Editing a nanobody against a DUF1476 family protein

The site on this DUF1476 family protein from Rhodobacterales posed a problem of mixed chemistry. Its helices displayed phenylalanine, methionine and isoleucine among both acidic and basic residues, so a binder had to cover greasy surface while accommodating charges of either sign. All structures and effects on binding were computed, and none was measured.

Target sequence: MTTFDDREAAFENKFAHDETMKFAATARACKRVALWVARCLGMGREDAENYAQNLMMDDIHEAGHSDFMARLRQDLRGRIPDADLHRKMDEELATAMDEIQSDPSLNPA

Starting nanobody: EVQLVESGGGLVQPGGSLRLSCAASDYISSFIYMGWYRQAPGKGREFVAAIDSGGRTRYADSVKGRFTISRDNSKNTVYLQMNSLRAEDTAVYYCAALSSDDYAKLYWGQGTQVTVSS

Backbone model:
Amino acid sequence: MTTFDDREAAFENKFAHDETMKFAATARACKRVALWVARCLGMGREDAENYAQNLMMDDIHEAGHSDFMARLRQDLRGRIPDADLHRKMDEELATAMDEIQSDPSLNPA
Amino acid sequence: EVQLVESGGGLVQPGGSLRLSCAASDYISSFIYMGWYRQAPGKGREFVAAIDSGGRTRYADSVKGRFTISRDNSKNTVYLQMNSLRAEDTAVYYCAALSSDDYAKLYWGQGTQVTVSS
Repeated sequence: MTTFDDREAAFENKFAHDETMKFAATARACKRVALWVARCLGMGREDAENYAQNLMMDDIHEAGHSDFMARLRQDLRGRIPDADLHRKMDEELATAMDEIQSDPSLNPA
Repeated sequence: EVQLVESGGGLVQPGGSLRLSCAASDYISSFIYMGWYRQAPGKGREFVAAIDSGGRTRYADSVKGRFTISRDNSKNTVYLQMNSLRAEDTAVYYCAALSSDDYAKLYWGQGTQVTVSS
């Protein structure tokens, strides 16, 4: 017998799964954008990883990532137009979502 | 392939304490961070606390001063000490780990229930 409780659990499971994928895609995109910015700033490999790690820890709970983007813009100091930075973020978000949806090894339940 | 196993959840009265553990099947130094998220029924999953590979910590404002995250690299385990628990802390608590590789893969545990009820 499918009860109200069974339907409620099914909706909550779907919602939780979608949110997990959203967090994974966002984390993946944010790291890639931060590394890209670090390379634009001329950082070596180790410094670029530290840069990205610090930015991600500062923005770990912000869903919209406006502070993350503002910090990147501030660090770039106009070396890259704002529109190009936002386009890069949009591209990496789309790529990350596609990768996670098409490869189960990248998005464990 | 990385597995995260939470433990330590349970039923506790308001003002009480619990300690959650998250054991990882791989070296925890290989993650950018490990941390805890929670989800109350009918609500979205929200950030609680995180610790990075260098030991830097972050907390949600709602838990600052009451929760402490720590790690033990030799046991590949991250802990969440929860003090002064309130009814609004009731949720399923999920361990999460973000890989340091180019894939930036986010791993999740299956969750452990924490219930704060008088």

Numbering ran sequentially along each chain, without an antibody scheme. Each variant was made from the best design so far, the incumbent, and its edits were carried forward only if it took over that role.

The first variant combined S100L, K105Y and Y107F in CDR3. The backbone of Ser100 had hydrogen-bonded to target Lys31, Lys105 had met target Ser105 and Leu106, and Tyr107 had rested on target Pro108. These edits were expected to lower affinity sharply. No reliable pose emerged, leaving the responsible edit unknown.

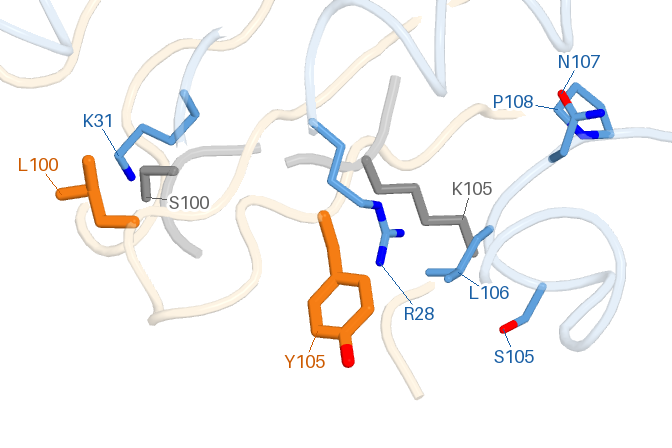
K105Y and S100L, with old side chains gray and new ones orange, near target Lys31, Ser105 and Leu106 in blue. Throughout, dashed lines are the polar contacts of just the one model drawn; only those that persist from model to model count as bonds in the text.

A50S changed a CDR2 residue that grazed target Met57 and Ile60, and D101N a CDR3 residue whose backbone bonded to target Lys31. Predicted binding seemed weaker than for the incumbent. The binder could not be placed with confidence, though a hydroxyl may have suited that nonpolar patch poorly.

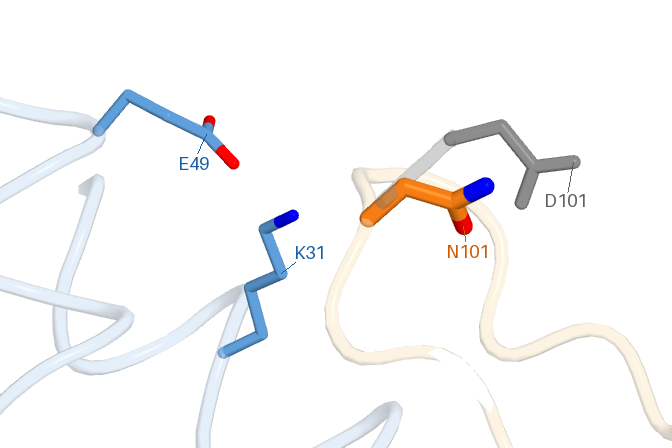
D101N beside target Lys31 and Glu49.

Y33R came with R56S. Tyr33 in CDR1 had covered target Met57 and Ile60, while Arg56 in CDR2 had touched target Asn54 and Met57 and formed a salt bridge with target Asp58. With both applied, binding was predicted to go down. The pose was uncertain, and losing either the ring or the salt bridge could have been responsible.

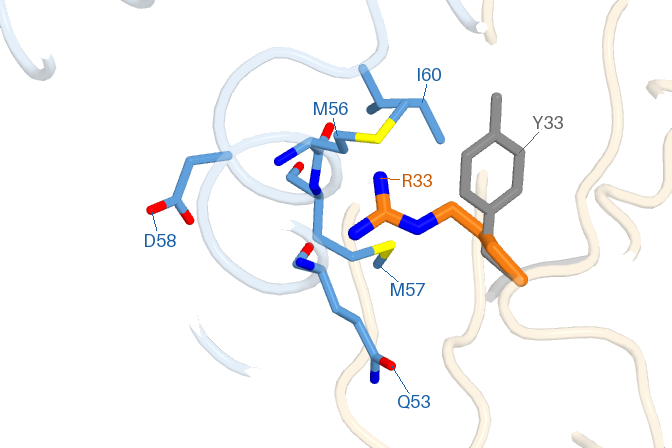
Y33R laid onto the earlier pose, near target Met57 and Ile60.

D52W and L98V followed. Asp52 in CDR2 had hydrogen-bonded to target Gln53 and touched Met57, and Leu98 in CDR3 had lain against target Ala27 and Met56. The pair seemed to hurt modelled binding. No dependable pose resulted; tryptophan may have crowded the helix, or valine may have fallen short of it.

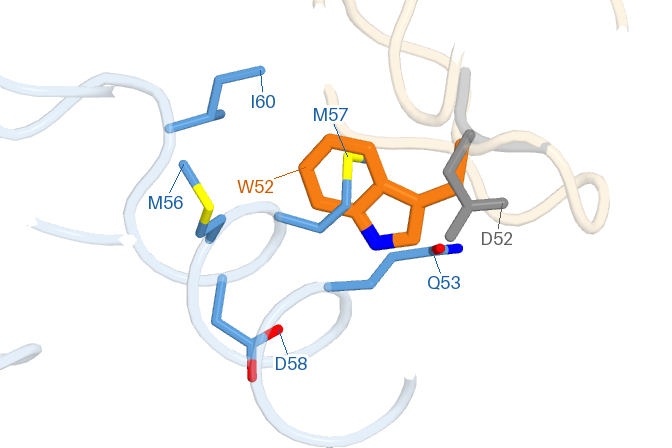
D52W laid onto the earlier pose, near target Gln53 and Met57.

S100N and Y103D altered CDR3 residues whose backbones bonded to target Lys31 and Arg28, respectively. Tyr103 had also leaned on target Arg28 and Leu106. The edits were expected to raise affinity, and this variant became the incumbent. Asp103 kept the backbone bond without the ring's packing, and Asn100 only brushed target Lys31. An acid plausibly suited this basic stretch of the target, although neither edit was tested alone.

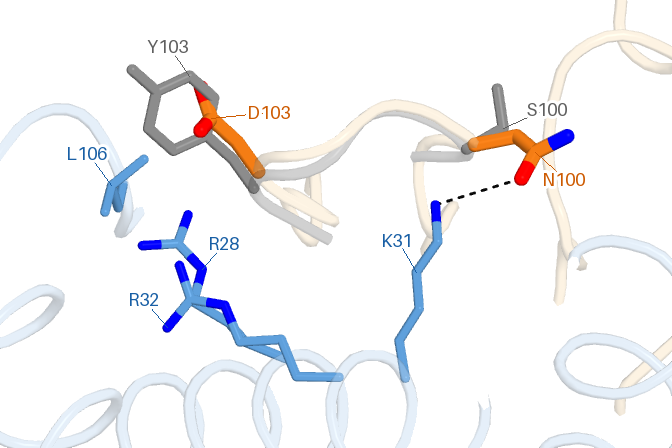
Y103D and S100N near target Arg28, Lys31 and Arg32.

Next came R58Y, S99D and D103G. Arg58 in CDR2 had lain across target Met57 and Ile60 and paired with target Asp58, Ser99 had skimmed target Lys31, and Asp103 had bonded to target Arg28. Computed binding seemed far weaker than for the incumbent. There was no trustworthy pose, but removing charges complementary to the target was a plausible cause.

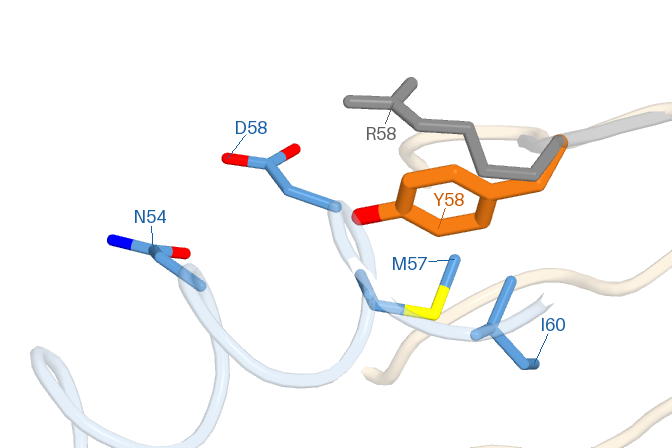
R58Y laid onto the earlier pose, near target Met57, Asp58 and Ile60.

R58K alone replaced the same arginine, with its packing on target Met57 and Ile60 and its salt bridge to target Asp58. Binding was predicted to go up, and the edit was carried forward. Lysine lay against those same residues and hydrogen-bonded to the backbone of target Asp58, while CDR3 contacts rearranged. A slimmer cation may have fitted this spot more comfortably.

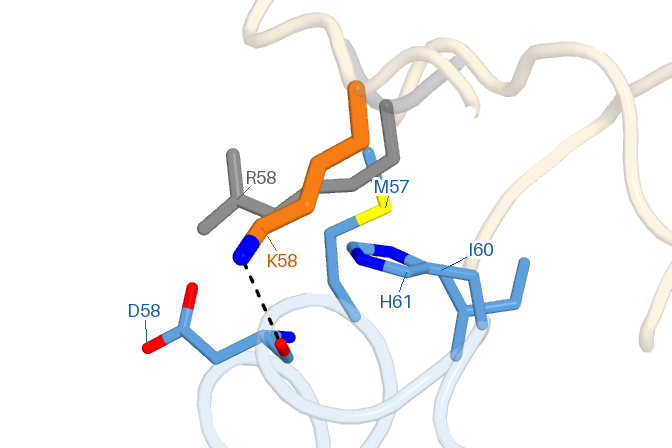
R58K among target Met57, Asp58, Ile60 and His61.

D103W was paired with K105D. The Asp103 backbone had bonded to target Arg28, both residues had touched target Leu106, and Lys105 had also reached target Pro108. The pair seemed to hurt predicted binding badly. Trp103 kept the backbone bond and rested on target Arg28, with which Asp105 formed a salt bridge. These gains apparently could not offset losing the acid at 103 or the packing on the target's tail.

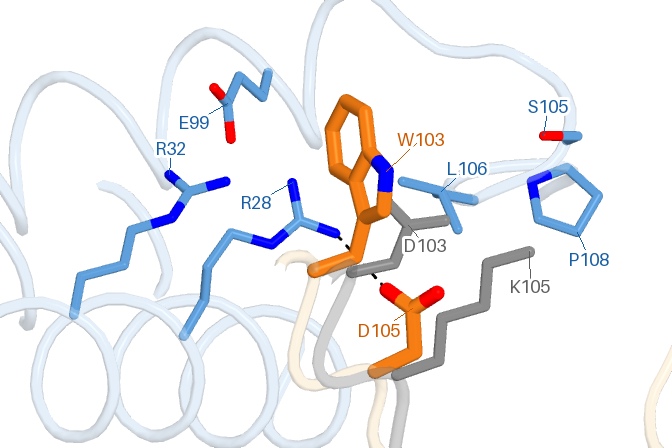
D103W and K105D near target Arg28, Leu106 and Pro108.

I32M, D102R and K105V came together. Ile32 in CDR1 had touched target Gln53, Asp102 had sat near the like charge of target Glu49, and Lys105 had rested on target Leu106 and Pro108. The edits were expected to raise affinity, and all were kept. Met32 additionally reached target Met56, Arg102 grazed target Arg28, and Val105 preserved the lysine's packing. Relief of charge repulsion and extra nonpolar contact were both possible explanations.

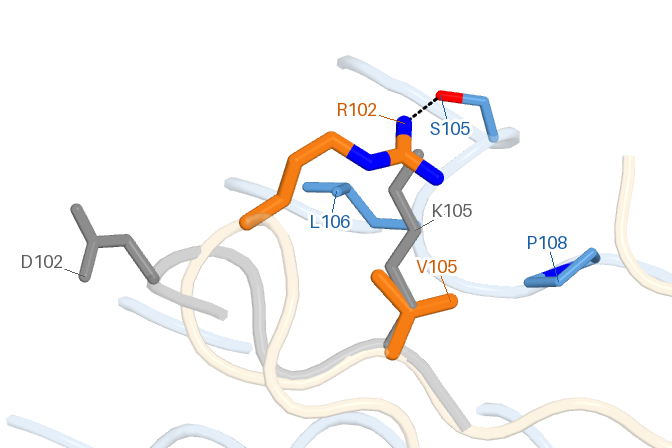
K105V and D102R with target Ser105, Leu106 and Pro108.

Y33G removed the side chain lying over target Met57 and Ile60. Predicted binding seemed much weaker than for the incumbent, and the binder had no reliable placement. As a lone edit, this suggested that the ring's cover of the hydrophobic patch mattered, though glycine could also have loosened CDR1.

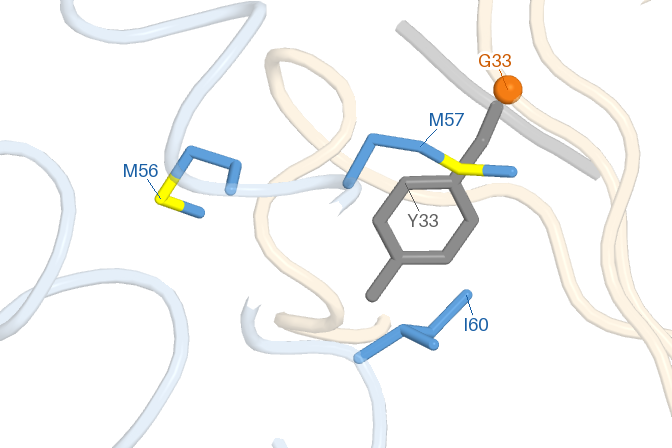
Y33G laid onto the earlier pose, near target Met56, Met57 and Ile60.

A50Y, R56F and K58L all fell in CDR2. Ala50 had skimmed target Met57 and Ile60, Arg56 had paired with target Asp58, and Lys58 had touched each of them. With these applied, binding was predicted to drop steeply. The pose was unresolved. Stripping the cations near the target's acid, or crowding position 50, could have explained the loss.

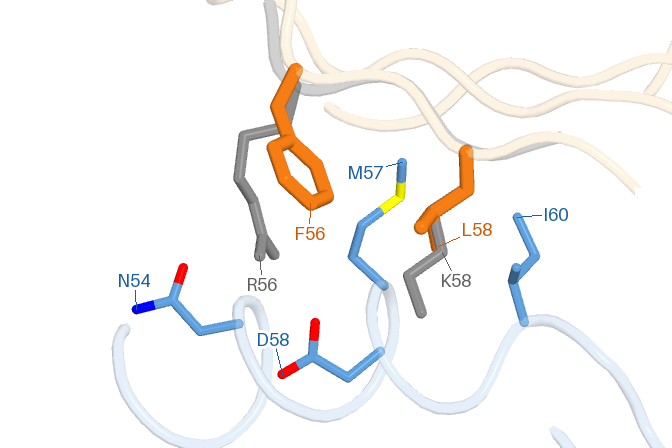
K58L and R56F laid onto the earlier pose, near target Met57 and Asp58.

A50R and N100G replaced residues in only light contact, Ala50 with target Met57 and Ile60, and Asn100 with target Lys31 and Glu49. The pair seemed to hurt modelled binding severely. No convincing pose was found. Arginine may have been too large and polar for its position, or glycine may have made CDR3 too flexible.

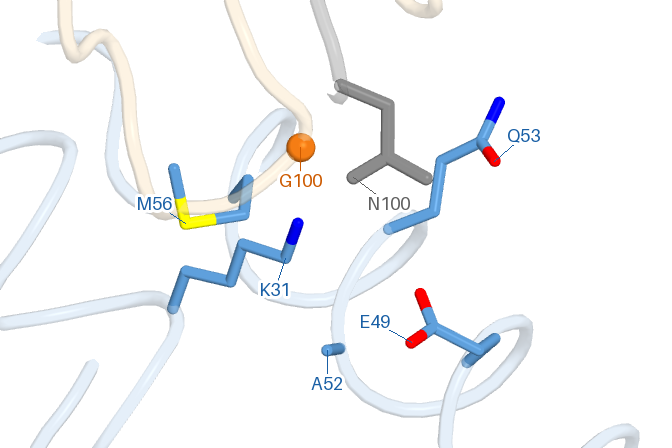
N100G laid onto the earlier pose, near target Lys31 and Glu49.

M32T accompanied D103Y, which restored the original tyrosine. Met32 had touched target Gln53 and Met56, and the Asp103 backbone had bonded to target Arg28. The edits were expected to lower affinity. Both new residues kept those contacts, which therefore explained little, although the lost negative charge may have mattered.

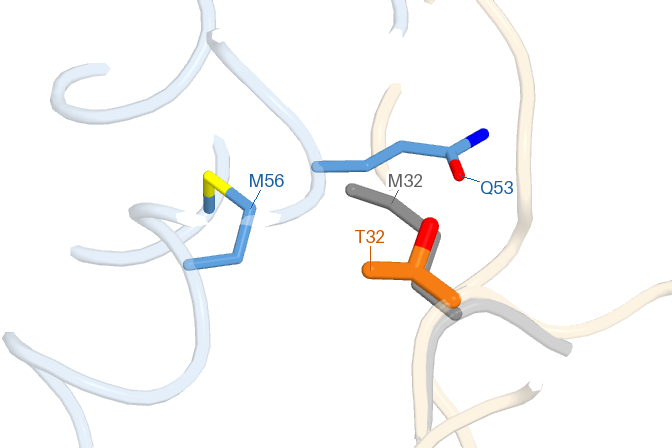
M32T beside target Gln53 and Met56.

Y33F and I51V trimmed the tyrosine on target Met57 and Ile60 and a CDR2 isoleucine that scarcely reached that methionine. Computed binding seemed stronger than for the incumbent, and both edits were retained. Phe33 covered the same patch and Val51 stayed marginal. Elsewhere, binder Met32 traded contact with target Met56 for a backbone bond to target Gln53, and binder Asp103 met target Arg32. The tyrosine hydroxyl appeared dispensable, but the gain could not be assigned to either edit.

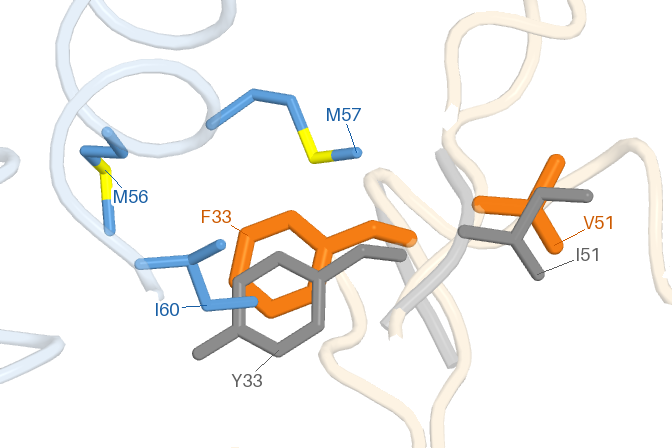
Y33F and I51V near target Met56, Met57 and Ile60.

A50L, R56Y and L98W were tried next. Ala50 had touched target Met57, Arg56 had engaged target Asn54, Met57 and Asp58, and Leu98 had sat on target Ala27. Binding was predicted to go down. The pose shifted, with Leu50 on target Met57 and Ile60, Trp98 on target Phe23 and Ile60, and Tyr56 hardly in contact. The added hydrophobic bulk apparently did not repay the lost polar bonds, including the salt bridge.

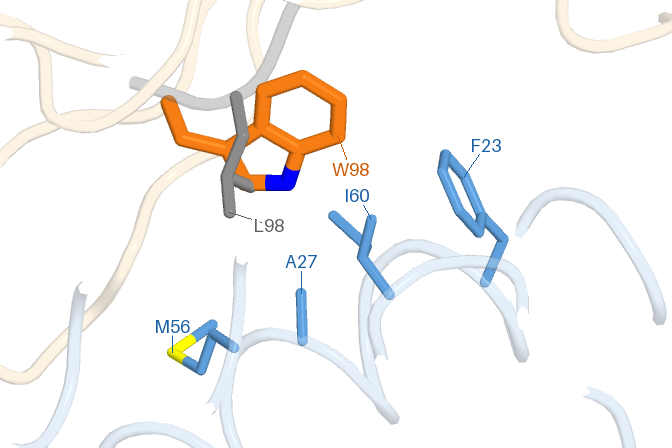
L98W among target Phe23, Ala27, Met56 and Ile60.

K58L by itself replaced the lysine then resting on target Met57 and Ile60. It seemed to hurt predicted binding greatly. Leucine kept that packing and added target His61, so lost packing at this position was no explanation. A positive charge near target Asp58 probably mattered, even though the incumbent's lysine showed no direct salt bridge.

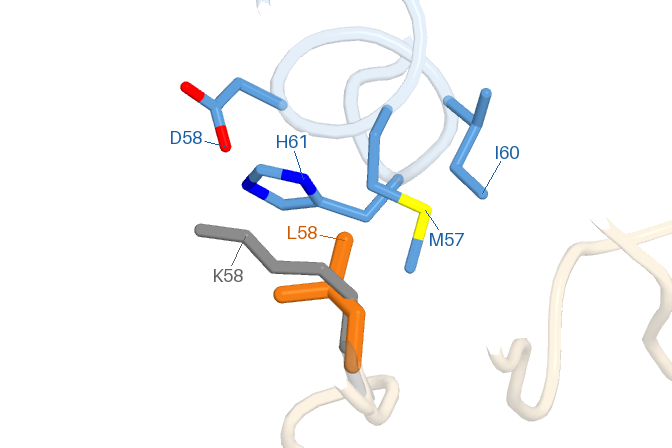
K58L beside target Met57, Asp58, Ile60 and His61.

D103Q came with Y107V. By then Asp103 had formed a salt bridge with target Arg32, and Tyr107 lay on target Pro108. The edits were expected to reduce affinity. Gln103 offered the arginine only a hydrogen bond, Val107 still touched the proline, and binder Asn100 lost its backbone bond to target Lys31. The missing charge pair was a likely contributor, though the smaller valine may have shared the blame.

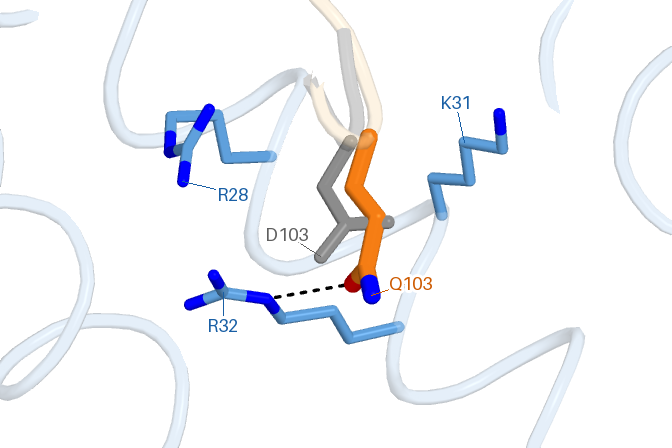
D103Q near target Arg28, Lys31 and Arg32.

M32N and A50V changed a methionine that lay against target Gln53 and bonded to it through the backbone, and an alanine touching target Met57. Modelled binding seemed far weaker than for the incumbent. Asn32 kept only the backbone bond, and Val50 additionally reached target Ile60. Binder Lys58 left that isoleucine for a salt bridge with target Asp58, and binder Leu98 lost target Ala27. Disturbed packing may have outweighed the new charge pair.

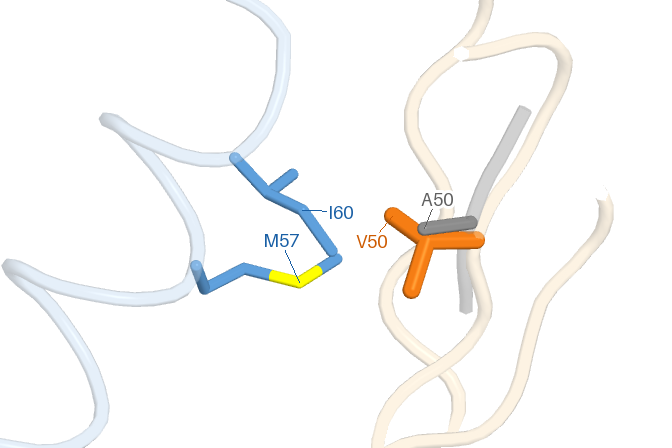
A50V beside target Met57 and Ile60.

M32L, S53R and D103N were combined. Binder Met32 and Ser53 had both hydrogen-bonded to target Gln53, and Asp103 had paired with target Arg32. With these applied, binding was predicted to fall. Leu32 still touched the glutamine, but Arg53 and Asn103 made only glancing contact. Losing the hydrogen bonds and the salt bridge offered a reasonable explanation.

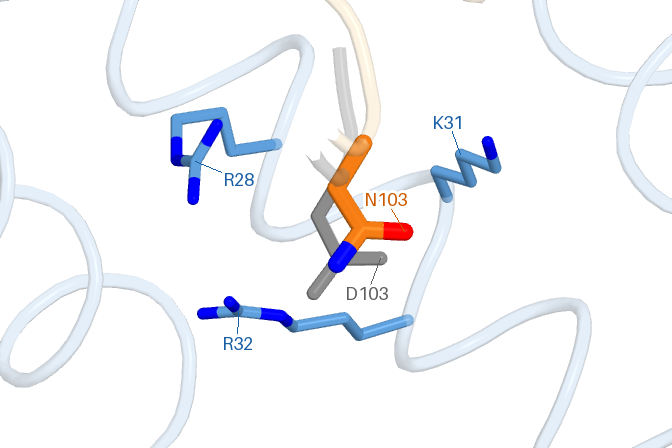
D103N near target Arg28, Lys31 and Arg32.

The best design overall was the variant that introduced Y33F and I51V. Relative to the start it carried I32M, Y33F, I51V, R58K, S100N, D102R, Y103D and K105V. Its interface was modelled with confidence, and its predicted binding was far stronger than that of the starting nanobody.

Final nanobody: EVQLVESGGGLVQPGGSLRLSCAASDYISSFMFMGWYRQAPGKGREFVAAVDSGGRTKYADSVKGRFTISRDNSKNTVYLQMNSLRAEDTAVYYCAALSNDRDAVLYWGQGTQVTVSS

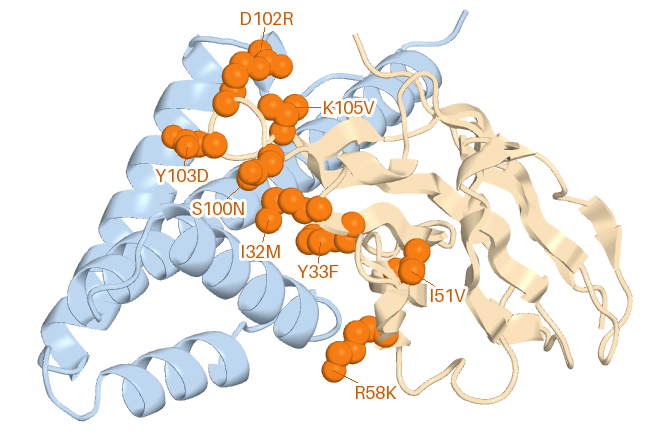
The final complex, with the target pale blue, the binder pale orange and side chains that differ from the start as orange spheres.

The predictions favored a binder that covered the target's hydrophobic patches and set complementary charges beside them. Over target Met57 and Ile60, that meant an aromatic ring at binder position 33, supported by framework Phe47, and a small alanine at 50. Near target Asp58 it meant cations, Arg56 and especially Lys58, where lone edits placed lysine above arginine and far above leucine. Binder Met32 and Ser53 held target Gln53, while binder Tyr37, Leu106 and Trp108, which were never edited, covered target Phe23.

In CDR3, the favored design had an acid at 103 facing target Arg32, a polar Asn100 bonding to target Lys31 and Glu49, and arginine in place of the acid at 102. Leu98 supplied nonpolar contact with target Ala27, as Val105 and Tyr107 did with the target's tail. These preferences rested on combined edits and were less certain.

The clearest things to avoid were removing the side chain at 33 and the charge at 58. Every variant that replaced Ala50, Arg56, Leu98 or Asp103 also fared worse, always in the company of other edits, and extra bulk or a new salt bridge did not reliably improve predicted binding.